# Redesigning a nanobody against WDR83

The target is WD repeat domain-containing protein 83 (WDR83) from zebrafish, Danio rerio.

Target sequence: MAFPQPRPQAPQLPQHLWRTVDCQQGAVRAVRFNADGNYLLTCGSDKSLKLWSVSRGTLLKTYSGHGYEVLDADGSYDNSQLCSCSSDKTVILWDVASGQVTRKLRGHAGKVNCVQFNEEATVMLSGSIDGTVRCWDTRSRRMEPIQILDESQDGISSLKVSEHELLTGSVDGRVRRYDLRMGQLQVDYIGSPITCVCFSRDGQCTLSSSLDSTVRLLDKSTGEMLGEYSGHVNKGYKLDCCLTDKDTHVLSCSEDGHVYYWDLVEGSLTLKLPVGKAVVQSLSFHPTEPRLLTSMEGRVQVWGAEPEDAAENES

Starting nanobody, numbered sequentially along the chain: QVQLVETGGGLVQPGGSLRLSCTASGFTFSTYAMNWVRQAPGKGLEWLSGISSGGSYTSYADSVKGRFTISRDNAKNTLYLQMNSLQPDDTAVYFCARGGYSSGWYDEYFDYWGQGTQVTVSS

Computed backbone of the complex, before any changes:
């Protein structure tokens, strides 16, 4: 045998456990990488938000100020600010270094399910079970939103911001994409309550998960369904979905304790990652590396594409 | 003061129908998911059905799927349960329950309950 024939390179998929963090926050409702992927945020049912070093697995700071469960959070691009949202109907803007509340924003009539900064961190966007998305100026002392979007017929479950676009998912079974420059709205009807939305890395597609246990990939410009991914269980929880760092695979949390991976193009199941025996509620994919965060109950796990032989065993 | 008051229970023959109502006050009804739960004599609580805050999503336990229909009127602050094809094992106290702060539209933790209305299915 002269030379082995070149094999197609297997996708680099995070399937090797690098680290387990017992967050001591009750149930972790959301886990999020920061913008550069060096830090992670954990949103606790105990009302706390925590910031952790991904590489060291160590707690850096605890943020206390919400009156009920923290449901989502985001970090600003420059790592100077955090935002969070809660069942207490508020959005909080935090100073990262001091841990102090910069603003506590009221106005939503129900729990706030999702929050994100825009790219410049000049605006926070929040989505609530009250069916509104609210836009908040991060640099103003004003306590009122600068814009309220009330097109949804039921609660907002998820939102994402990319450039001048806002993508929202609603319990009314619709994914909405707002062009914030032009004031235009595109609506894609899925037909089942949306639990998570995101953009593809190349910005050409949108991904949505819904309570019919199905994840769907749509062409952003036409609304055409390009892919449909199923086999997981999503019947009653706000579960996360995402695309890999290079847009090769679709991921979803599942109520059966797994994270499911599907090939984006073929739609076939590639990997059923066993996380545990409870609902995997949240996931976050690293912005540029094949690295995954998962949350299940009070535990967060970091997964990599290769074994980490020298991994720290302390947490 | 959060208050949930169920009405519409009573005695019905097997195969019959009833419509339960739950009138809500003391909170913003339209921003909470609502549920029906029942307790048969000597049994534990059984979740039956839930409805999203805007009414666009409903879910049902297998035991009642196809026979029971949950709905809400947010303008009247009222939750409904239409119960058809009733059988003796549907005999129970029926409670309306508000979804808790800790979860979305599916919630095993309910923070406020009504006092219940008795439904008896007997010939």
């Amino acid at each position: 045998m002269a030379f082995p024939q070149p094999r197609p390179q297997a996708p680099q998929l995070p399937q090797h456990l690098w680290r387990t963090v017992d967050c001591q926050q009750g149930a972790v409702r959301a886990v999020r990488f920061n913008a550069d992927g060096n830090y992670l945020l954990t949103c606790g049912s105990d009302k706390s938000l925590k910031l952790w070093s991904v590489s060291r697995g160590t707690l850096l700071k605890t943020y206390s100020g919400h009156g009920y469960e923290v449901l989502d959070a985001d970090g600003s691009y420059d790592n100077s600010q955090l935002c969070s949202c809660s069942s207490d109907k508020t959005v909080i803007l935090w100073d990262v270094a001091s841990g102090q509340v910069t603003r506590k924003l009221r106005g939503h009539a129900g729990k706030v399910n999702c929050v994100q900064f825009n790219e410049e961190a000049t605006v926070m966007l929040s989505g609530s079970i009250d069916g509104t998305v609210r836009c908040w100026d991060t640099r103003s002392r004003r306590m009122e939103p600068i814009q309220i979007l009330d097109e949804s017929q039921d609660g907002i479950s998820s939102l994402k911001v990319s450039e001048h676009e806002l993508l929202t998912g609603s319990v009314d079974g619709r994914v909405r994409r707002y062009d914030l420059r032009m004031g235009q709205l595109q609506v894609d009807y899925i037909g089942s309550p949306i639990t998570c939305v995101c953009f593809s890395r190349d910005g050409q597609c949108t991904l949505s998960s819904s309570l019919d246990s199905t994840v769907r990939l749509l062409d952003k410009s036409t609304g055409e369904m390009l892919g449909e991914y199923s086999g997981h269980v999503n019947k009653g929880y706000k579960l996360d979905c995402c695309l890999t760092d290079k847009d090769t695979h679709v991921l979803s949390c599942s109520e059966d304790g797994h994270v499911y991976y599907w090939d984006l193009v073929e739609g076939s199941l590639t990997l059923k990652l066993p996380v545990g025996k409870a609902v995997v509620q949240s996931l976050s994919f690293h912005p540029t590396e094949p690295r995954l965060l998962t949350s299940m109950e009070g535990r967060v796990q970091v997964w990599g594409a290769e074994p980490e032989d020298a991994a720290e065993n302390e947490s | 003061q959060v208050q949930l008051v169920e009405t519409g229970g009573g005695l019905v023959q097997p195969g019959g129908s009833l419509r339960l109502s739950c009138t809500a006050s003391g909170f913003t009804f339209s921003t909470y998911a609502m549920n029906w739960v029942r307790q048969a004599p000597g049994k534990g609580l059984e979740w039956l059905s839930g409805i999203s805050s805007g009414g666009s999503y409903t879910s049902y336990a297998d035991s009642v799927k196809g026979r029971f229909t949950i709905s809400r009127d947010n303008a009247k602050n009222t939750l409904y349960l239409q119960m058809n094809s009733l059988q003796p094992d549907d005999t129970a106290v029926y409670f309306c329950a508000r979804g808790g702060y800790s979860s979305g539209w599916y919630d095993e933790y309910f923070d406020y309950w009504g006092q219940g209305t008795q439904v008896t299915v007997s010939s």

All structures and binding changes described here are computed predictions, unconfirmed by measurement.

## Trial 1: Gly55Tyr

If the binder acquires Gly55Tyr, the complex is predicted to be far less stable. The backbone of Gly55, in CDR2, hydrogen-bonds to target Asp154. With tyrosine there, the binder cannot be placed reliably, so no new contacts can be described. The loop may need glycine's small size or conformational freedom. The starting design remains the incumbent, the best so far.

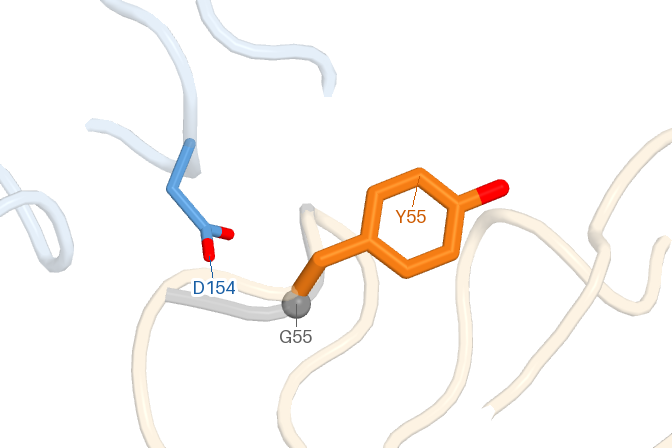
Gly55Tyr and target Asp154, with the old side chain gray, the new one orange and the target blue. Here and below, any dashes link polar atoms that lie close in one sampled model; some don't hold up in repeat predictions, and the text doesn't count them.

## Trial 2: Gly100Pro/Ser103Trp

For Gly100Pro/Ser103Trp, the prediction is that binding holds. Both replacements lie in CDR3. Position 100 gains a backbone hydrogen bond to target Lys111. Ser103 only grazes target Glu69 and Lys111, whereas tryptophan lies against Ser157, Val171, Tyr237 and Lys238 in a shifted pose. The contacts do not explain the absence of a gain, and neither replacement is kept.

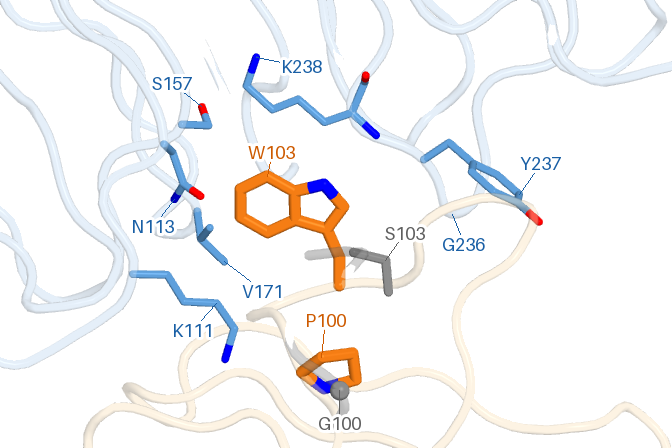
Gly100Pro/Ser103Trp with target Lys111, Val171 and Tyr237, the old binder superposed on the new pose.

## Trial 3: Ser30Arg/Tyr101Asp/Ser103Trp

The predicted grip of the Ser30Arg/Tyr101Asp/Ser103Trp variant tightens greatly. The binder shifts, and Arg30 in CDR1 hydrogen-bonds to the backbone of target Asp130, where serine had no lasting partner. Asp101 rests against target Lys111, which tyrosine only brushed, and Trp103 meets target Val171.

An acid beside lysine and an aromatic ring on valine are both plausible benefits, but no single replacement can take the credit. This variant becomes the incumbent.

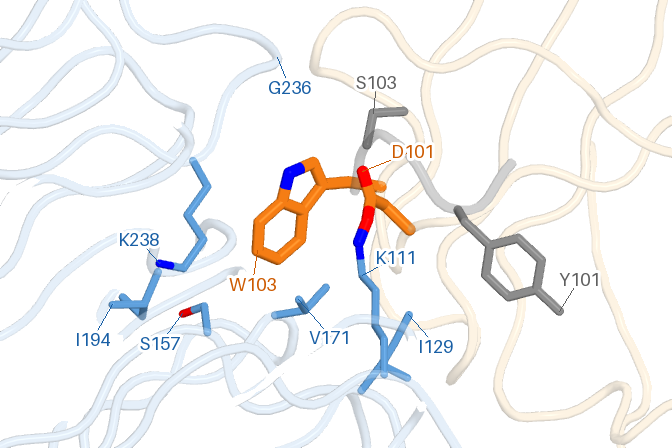
Tyr101Asp/Ser103Trp with target Lys111 and Val171, the old binder superposed on the new pose.

## Trial 4: Gly104Glu/Trp105Leu

With Gly104Glu/Trp105Leu, the complex is expected to be about as stable as before. Unlike glycine, Glu104 in CDR3 touches target Gly236 and Tyr237 and hydrogen-bonds to the Lys238 backbone. The smaller Leu105 gives up tryptophan's packing against target Lys238 and only skims Gly236. As the pose moves, binder Asp101 nears the like charge of target Glu69. Gains and losses may cancel, and the incumbent stands.

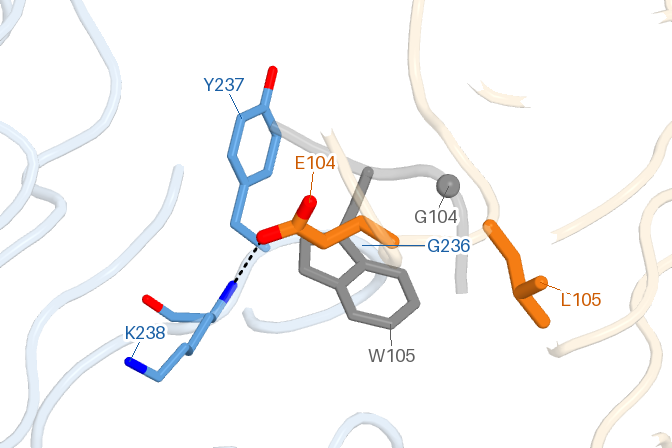
Gly104Glu/Trp105Leu with target Gly236, Tyr237 and Lys238, the old binder overlaid on the new pose.

## Trial 5: Ser102Glu/Trp105Tyr

The computed consequence of Ser102Glu/Trp105Tyr is that binding holds. Ser102 in CDR3 has no regular partner, but glutamate forms a salt bridge with target Lys111 and leans on Ile129. The ring at binder position 105 moves from target Lys238 to Lys235 and Gly236. The complementary charges bring no evident net benefit in this altered pose, and the pair is set aside.

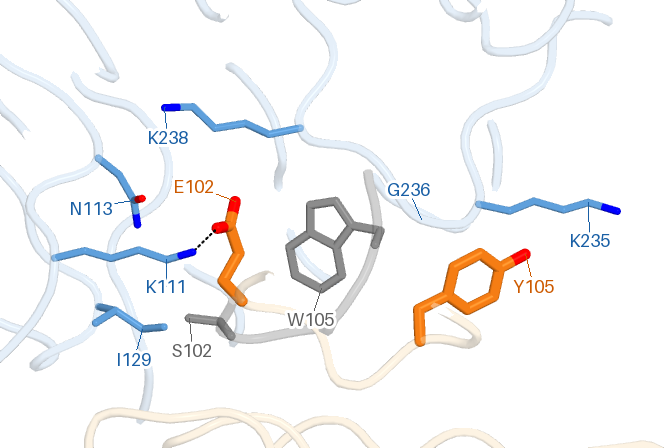
Ser102Glu/Trp105Tyr with target Lys111, Ile129, Lys235 and Gly236, the old binder overlaid on the new pose.

## Trial 6: Ser102Glu/Trp105Met

The modelled grip of the Ser102Glu/Trp105Met variant neither tightens nor loosens. Glu102 again pairs with target Lys111, adding a hydrogen bond to Asn113. Met105 contacts target Gly236 in place of Lys238. The similar results with leucine, tyrosine and methionine suggest that position 105 does not need tryptophan's bulk. The incumbent is unchanged.

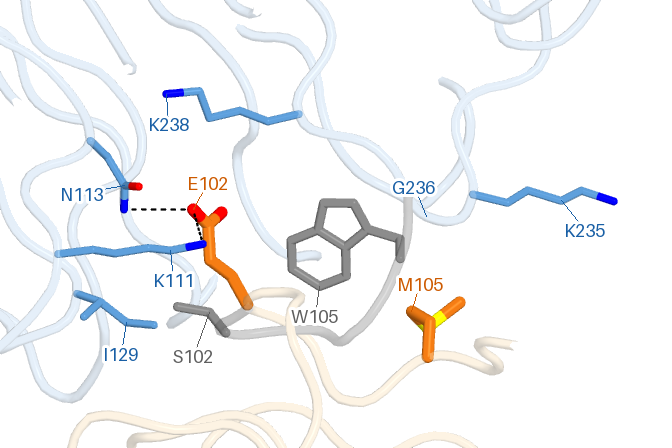
Ser102Glu/Trp105Met with target Lys111, Asn113 and Gly236, the old binder overlaid on the new pose.

## Trial 7: Ala33Trp/Ser59Tyr

If the binder takes on Ala33Trp/Ser59Tyr, the complex is predicted to be more stable. Trp33 in CDR1 reaches target Val171, which alanine did not engage. Position 59 in CDR2 makes no persistent contact before or after. The pose adjusts, bringing binder Trp103 against target Tyr237 and taking binder Tyr106 off target Gln281.

Covering the hydrophobic valine is a reasonable explanation, although Trp33 is not tested alone. Both replacements enter the incumbent.

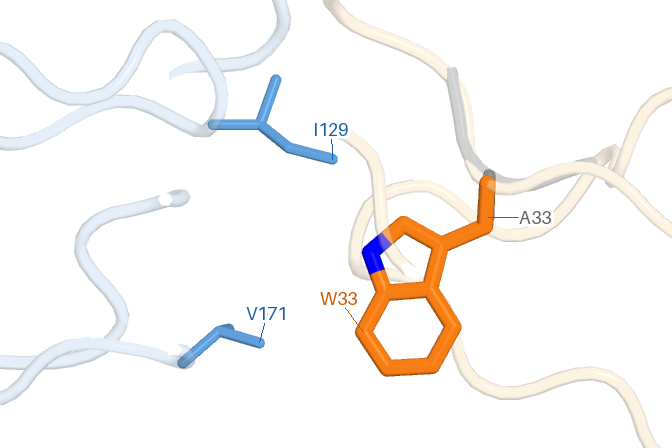
Ala33Trp with target Ile129 and Val171.

## Trial 8: Gly99Ser/Ser102Glu/Gly104Glu/Tyr109Ser

For Gly99Ser/Ser102Glu/Gly104Glu/Tyr109Ser, predicted binding stays level. Glu102 and Glu104 form new salt bridges with target Lys111 and Arg29, respectively, while CDR3 positions 99 and 109 remain unengaged. Binder Asp101 also pairs with both basic residues but approaches target Glu69. Salt bridges often repay little more than the cost of stripping water from their charges, which may apply here. None of these replacements is carried forward.

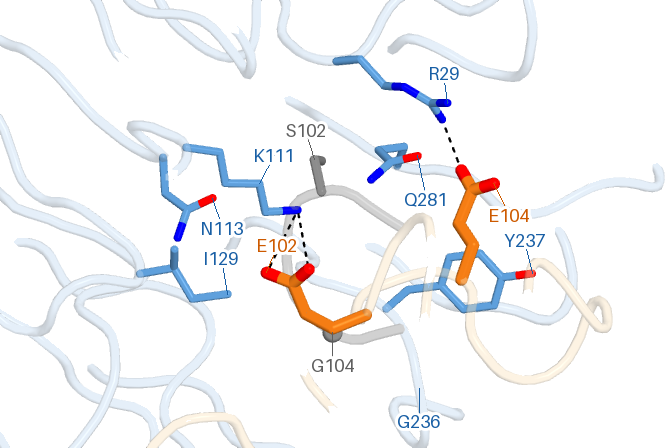
Ser102Glu/Gly104Glu with target Arg29, Lys111 and Tyr237, the old binder superposed on the new pose.

## Trial 9: Ser56Thr/Gly104Glu

The computed grip of the Ser56Thr/Gly104Glu variant is essentially unchanged. Thr56 in CDR2 retains a hydroxyl, preserves serine's hydrogen bonds to target Asp154 and adds contact with Gln153. Glu104 gains a hydrogen bond to target Tyr237. Possibly offsetting this, binder Tyr57 leaves target Leu211, and binder Trp103 exchanges some partners. The incumbent stays.

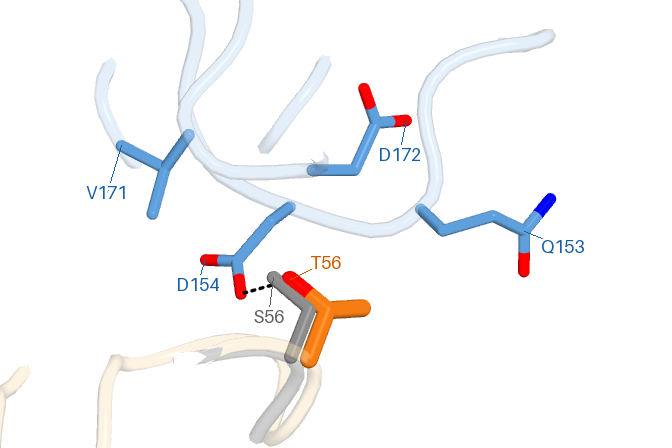
Ser56Thr with target Gln153, Asp154 and Asp172.

## Trial 10: Ser102Glu/Gly104Glu/Tyr109Ser

Given Ser102Glu/Gly104Glu/Tyr109Ser, the complex is expected to remain about as stable. The glutamates again bridge to target Lys111 and Arg29, and Ser109 finds no partner. This repeats trial 8 without Gly99Ser, so that replacement was probably not masking a benefit. The variant is not adopted.

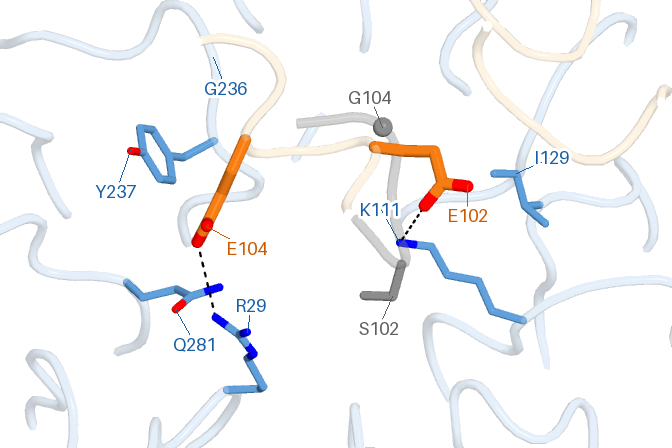
Ser102Glu/Gly104Glu with target Arg29, Lys111 and Ile129, the old binder superposed on the new pose.

## Trial 11: Ser102Glu

When Ser102Glu is made alone, modelled binding holds. Serine's glancing contacts with target Lys111 and Ile129 become closer packing, with a salt bridge to Lys111 and a hydrogen bond to Asn113. Even a chemically well-matched replacement therefore need not improve a design. The incumbent is retained.

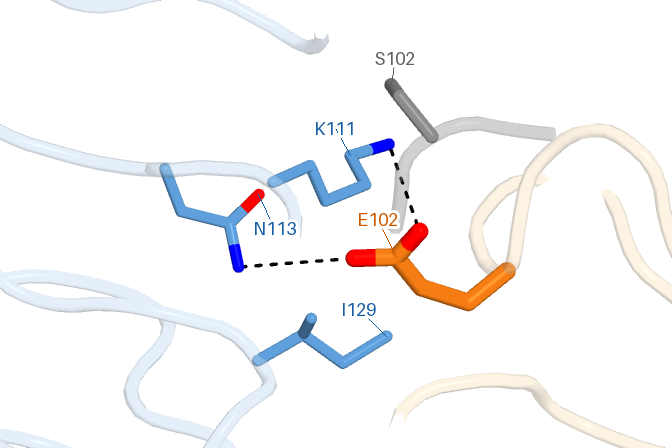
Ser102Glu with target Lys111, Asn113 and Ile129, the old binder overlaid on the new pose.

## Trial 12: Ser102Glu/Gly104Glu/Asp107Tyr

The predicted grip of the Ser102Glu/Gly104Glu/Asp107Tyr variant is neither firmer nor weaker. The glutamates gain hydrogen bonds to target Asn113 and Tyr237, respectively, while CDR3 position 107 has no consistent contact with either side chain. As in trial 9, the binder loses packing against target Leu211, Ser157 and Lys238, perhaps cancelling the gains. Nothing is carried forward.

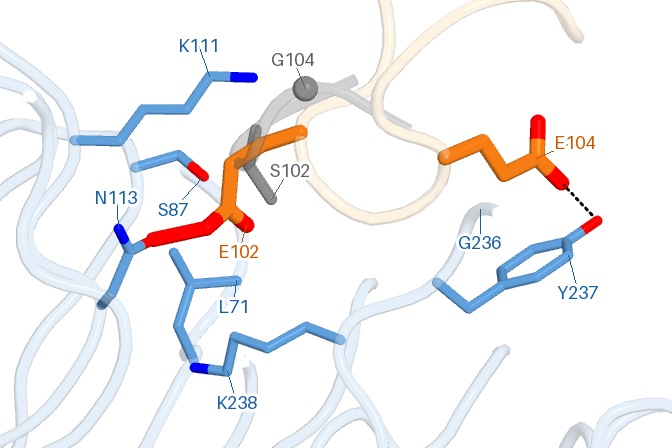
Ser102Glu/Gly104Glu with target Lys111, Asn113 and Tyr237.

## Trial 13: Ser56Thr/Ser102Glu/Trp105Leu/Glu108Gly

If the binder acquires Ser56Thr/Ser102Glu/Trp105Leu/Glu108Gly, the complex is predicted to be more stable. Thr56 adds contact with target Gln153, and Glu102 pairs with target Lys111. Leu105 keeps tryptophan's contact with target Gly236 and adds a hydrogen bond between the two backbones. CDR3 position 108 has no stable contact before or after.

The first three replacements have each appeared in neutral variants. The gain may arise from their combination on this incumbent, or from an indirect effect of Gly108 on the loop. All four join the incumbent.

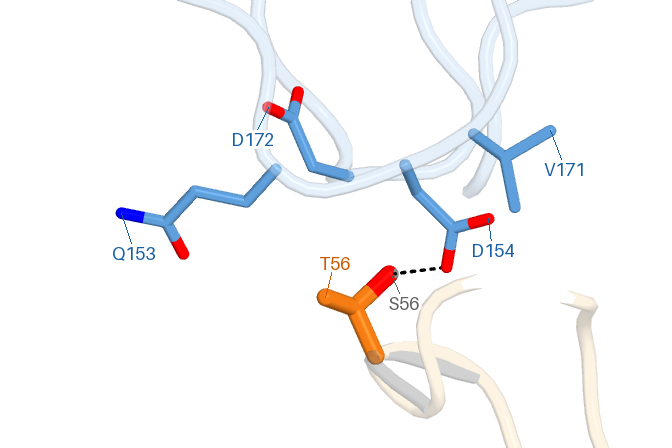
Ser56Thr with target Gln153, Asp154, Val171 and Asp172.

## Trial 14: Thr28Ile/Leu105Met

The computed result of Thr28Ile/Leu105Met is that binding holds. Ile28 in CDR1 settles against target Ala109, which threonine scarcely reached. Met105 still touches target Gly236 but loses the backbone hydrogen bond, and binder Trp103 leaves target Val171 and Leu211. The new hydrophobic contact may merely help offset these losses. The incumbent stands.

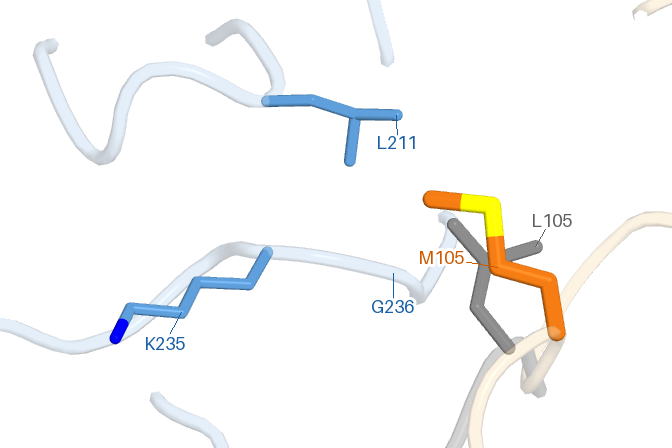
Leu105Met with target Leu211, Lys235 and Gly236.

## Trial 15: Gly54Ser/Trp103Gln

The predicted grip of the Gly54Ser/Trp103Gln variant loosens greatly. In the incumbent, the Gly54 backbone hydrogen-bonds to target Asp154, and Trp103 spreads across target Ser157, Val171, Thr195, Leu211, Tyr237 and Lys238. The variant yields no trustworthy arrangement of the complex. Serine may distort CDR2, or the smaller, polar glutamine may fail to replace the indole's packing; the trial cannot separate these effects. Both replacements are discarded.

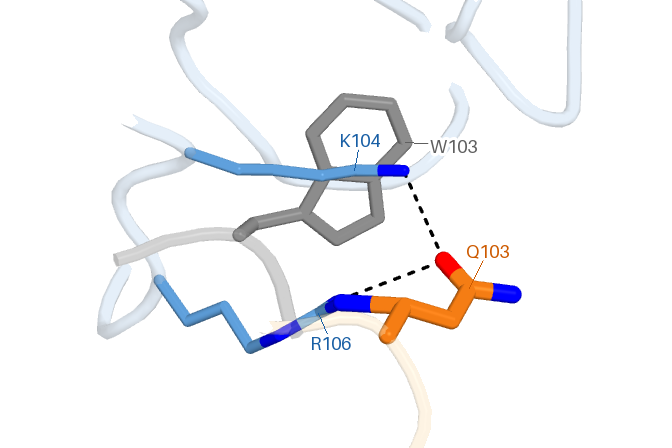
Trp103Gln with target Lys104 and Arg106, the old binder superposed on the new pose.

## What the target asks of a binder

The best design is that of trial 13, predicted to bind far better than the start, with a confidently modelled interface. It carries Ser30Arg/Ala33Trp/Ser56Thr/Ser59Tyr/Tyr101Asp/Ser102Glu/Ser103Trp/Trp105Leu/Glu108Gly.

Final sequence: QVQLVETGGGLVQPGGSLRLSCTASGFTFRTYWMNWVRQAPGKGLEWLSGISSGGTYTYYADSVKGRFTISRDNAKNTLYLQMNSLQPDDTAVYFCARGGDEWGLYDGYFDYWGQGTQVTVSS

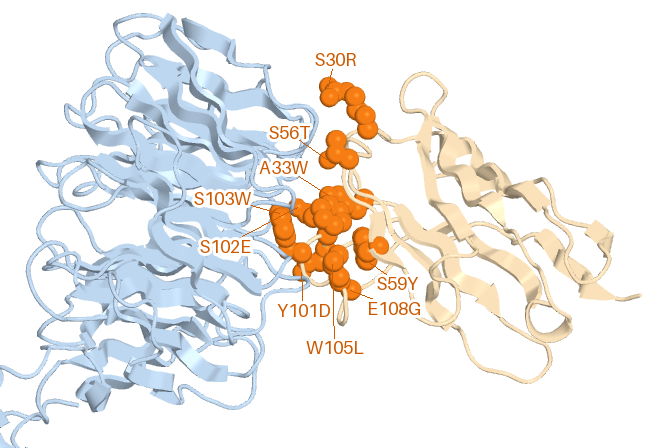
The final complex, with the target pale blue, the binder pale orange and the replaced side chains as orange spheres.

The predictions favor small residues at binder positions 52 to 56, whose hydroxyls and backbone groups hydrogen-bond to target Asp154. They also favor aromatic cover for the neighboring hydrophobic surface: Trp33 and Trp103 share target Val171, while Tyr57 lies on target Pro193 and Leu211. Binder Thr31 adds packing against target Ala109, Gly110 and Asp130.

In CDR3, Gly104 and Leu105 bond to target Gly236 through their backbones, and both positions tolerate other side chains. Glu102 complements target Lys111 and Asp107 hydrogen-bonds to target Tyr237, though neither appears essential. Binder Arg30, Tyr59, Asp101 and Gly108 arrive in improved variants but lack steady contacts in the final model, so their contributions are uncertain.

The predictions argue against a bulky residue at position 55 and against replacing Gly54 and Trp103 together. They give no reason to expect tighter binding simply from adding glutamates at positions 102 and 104.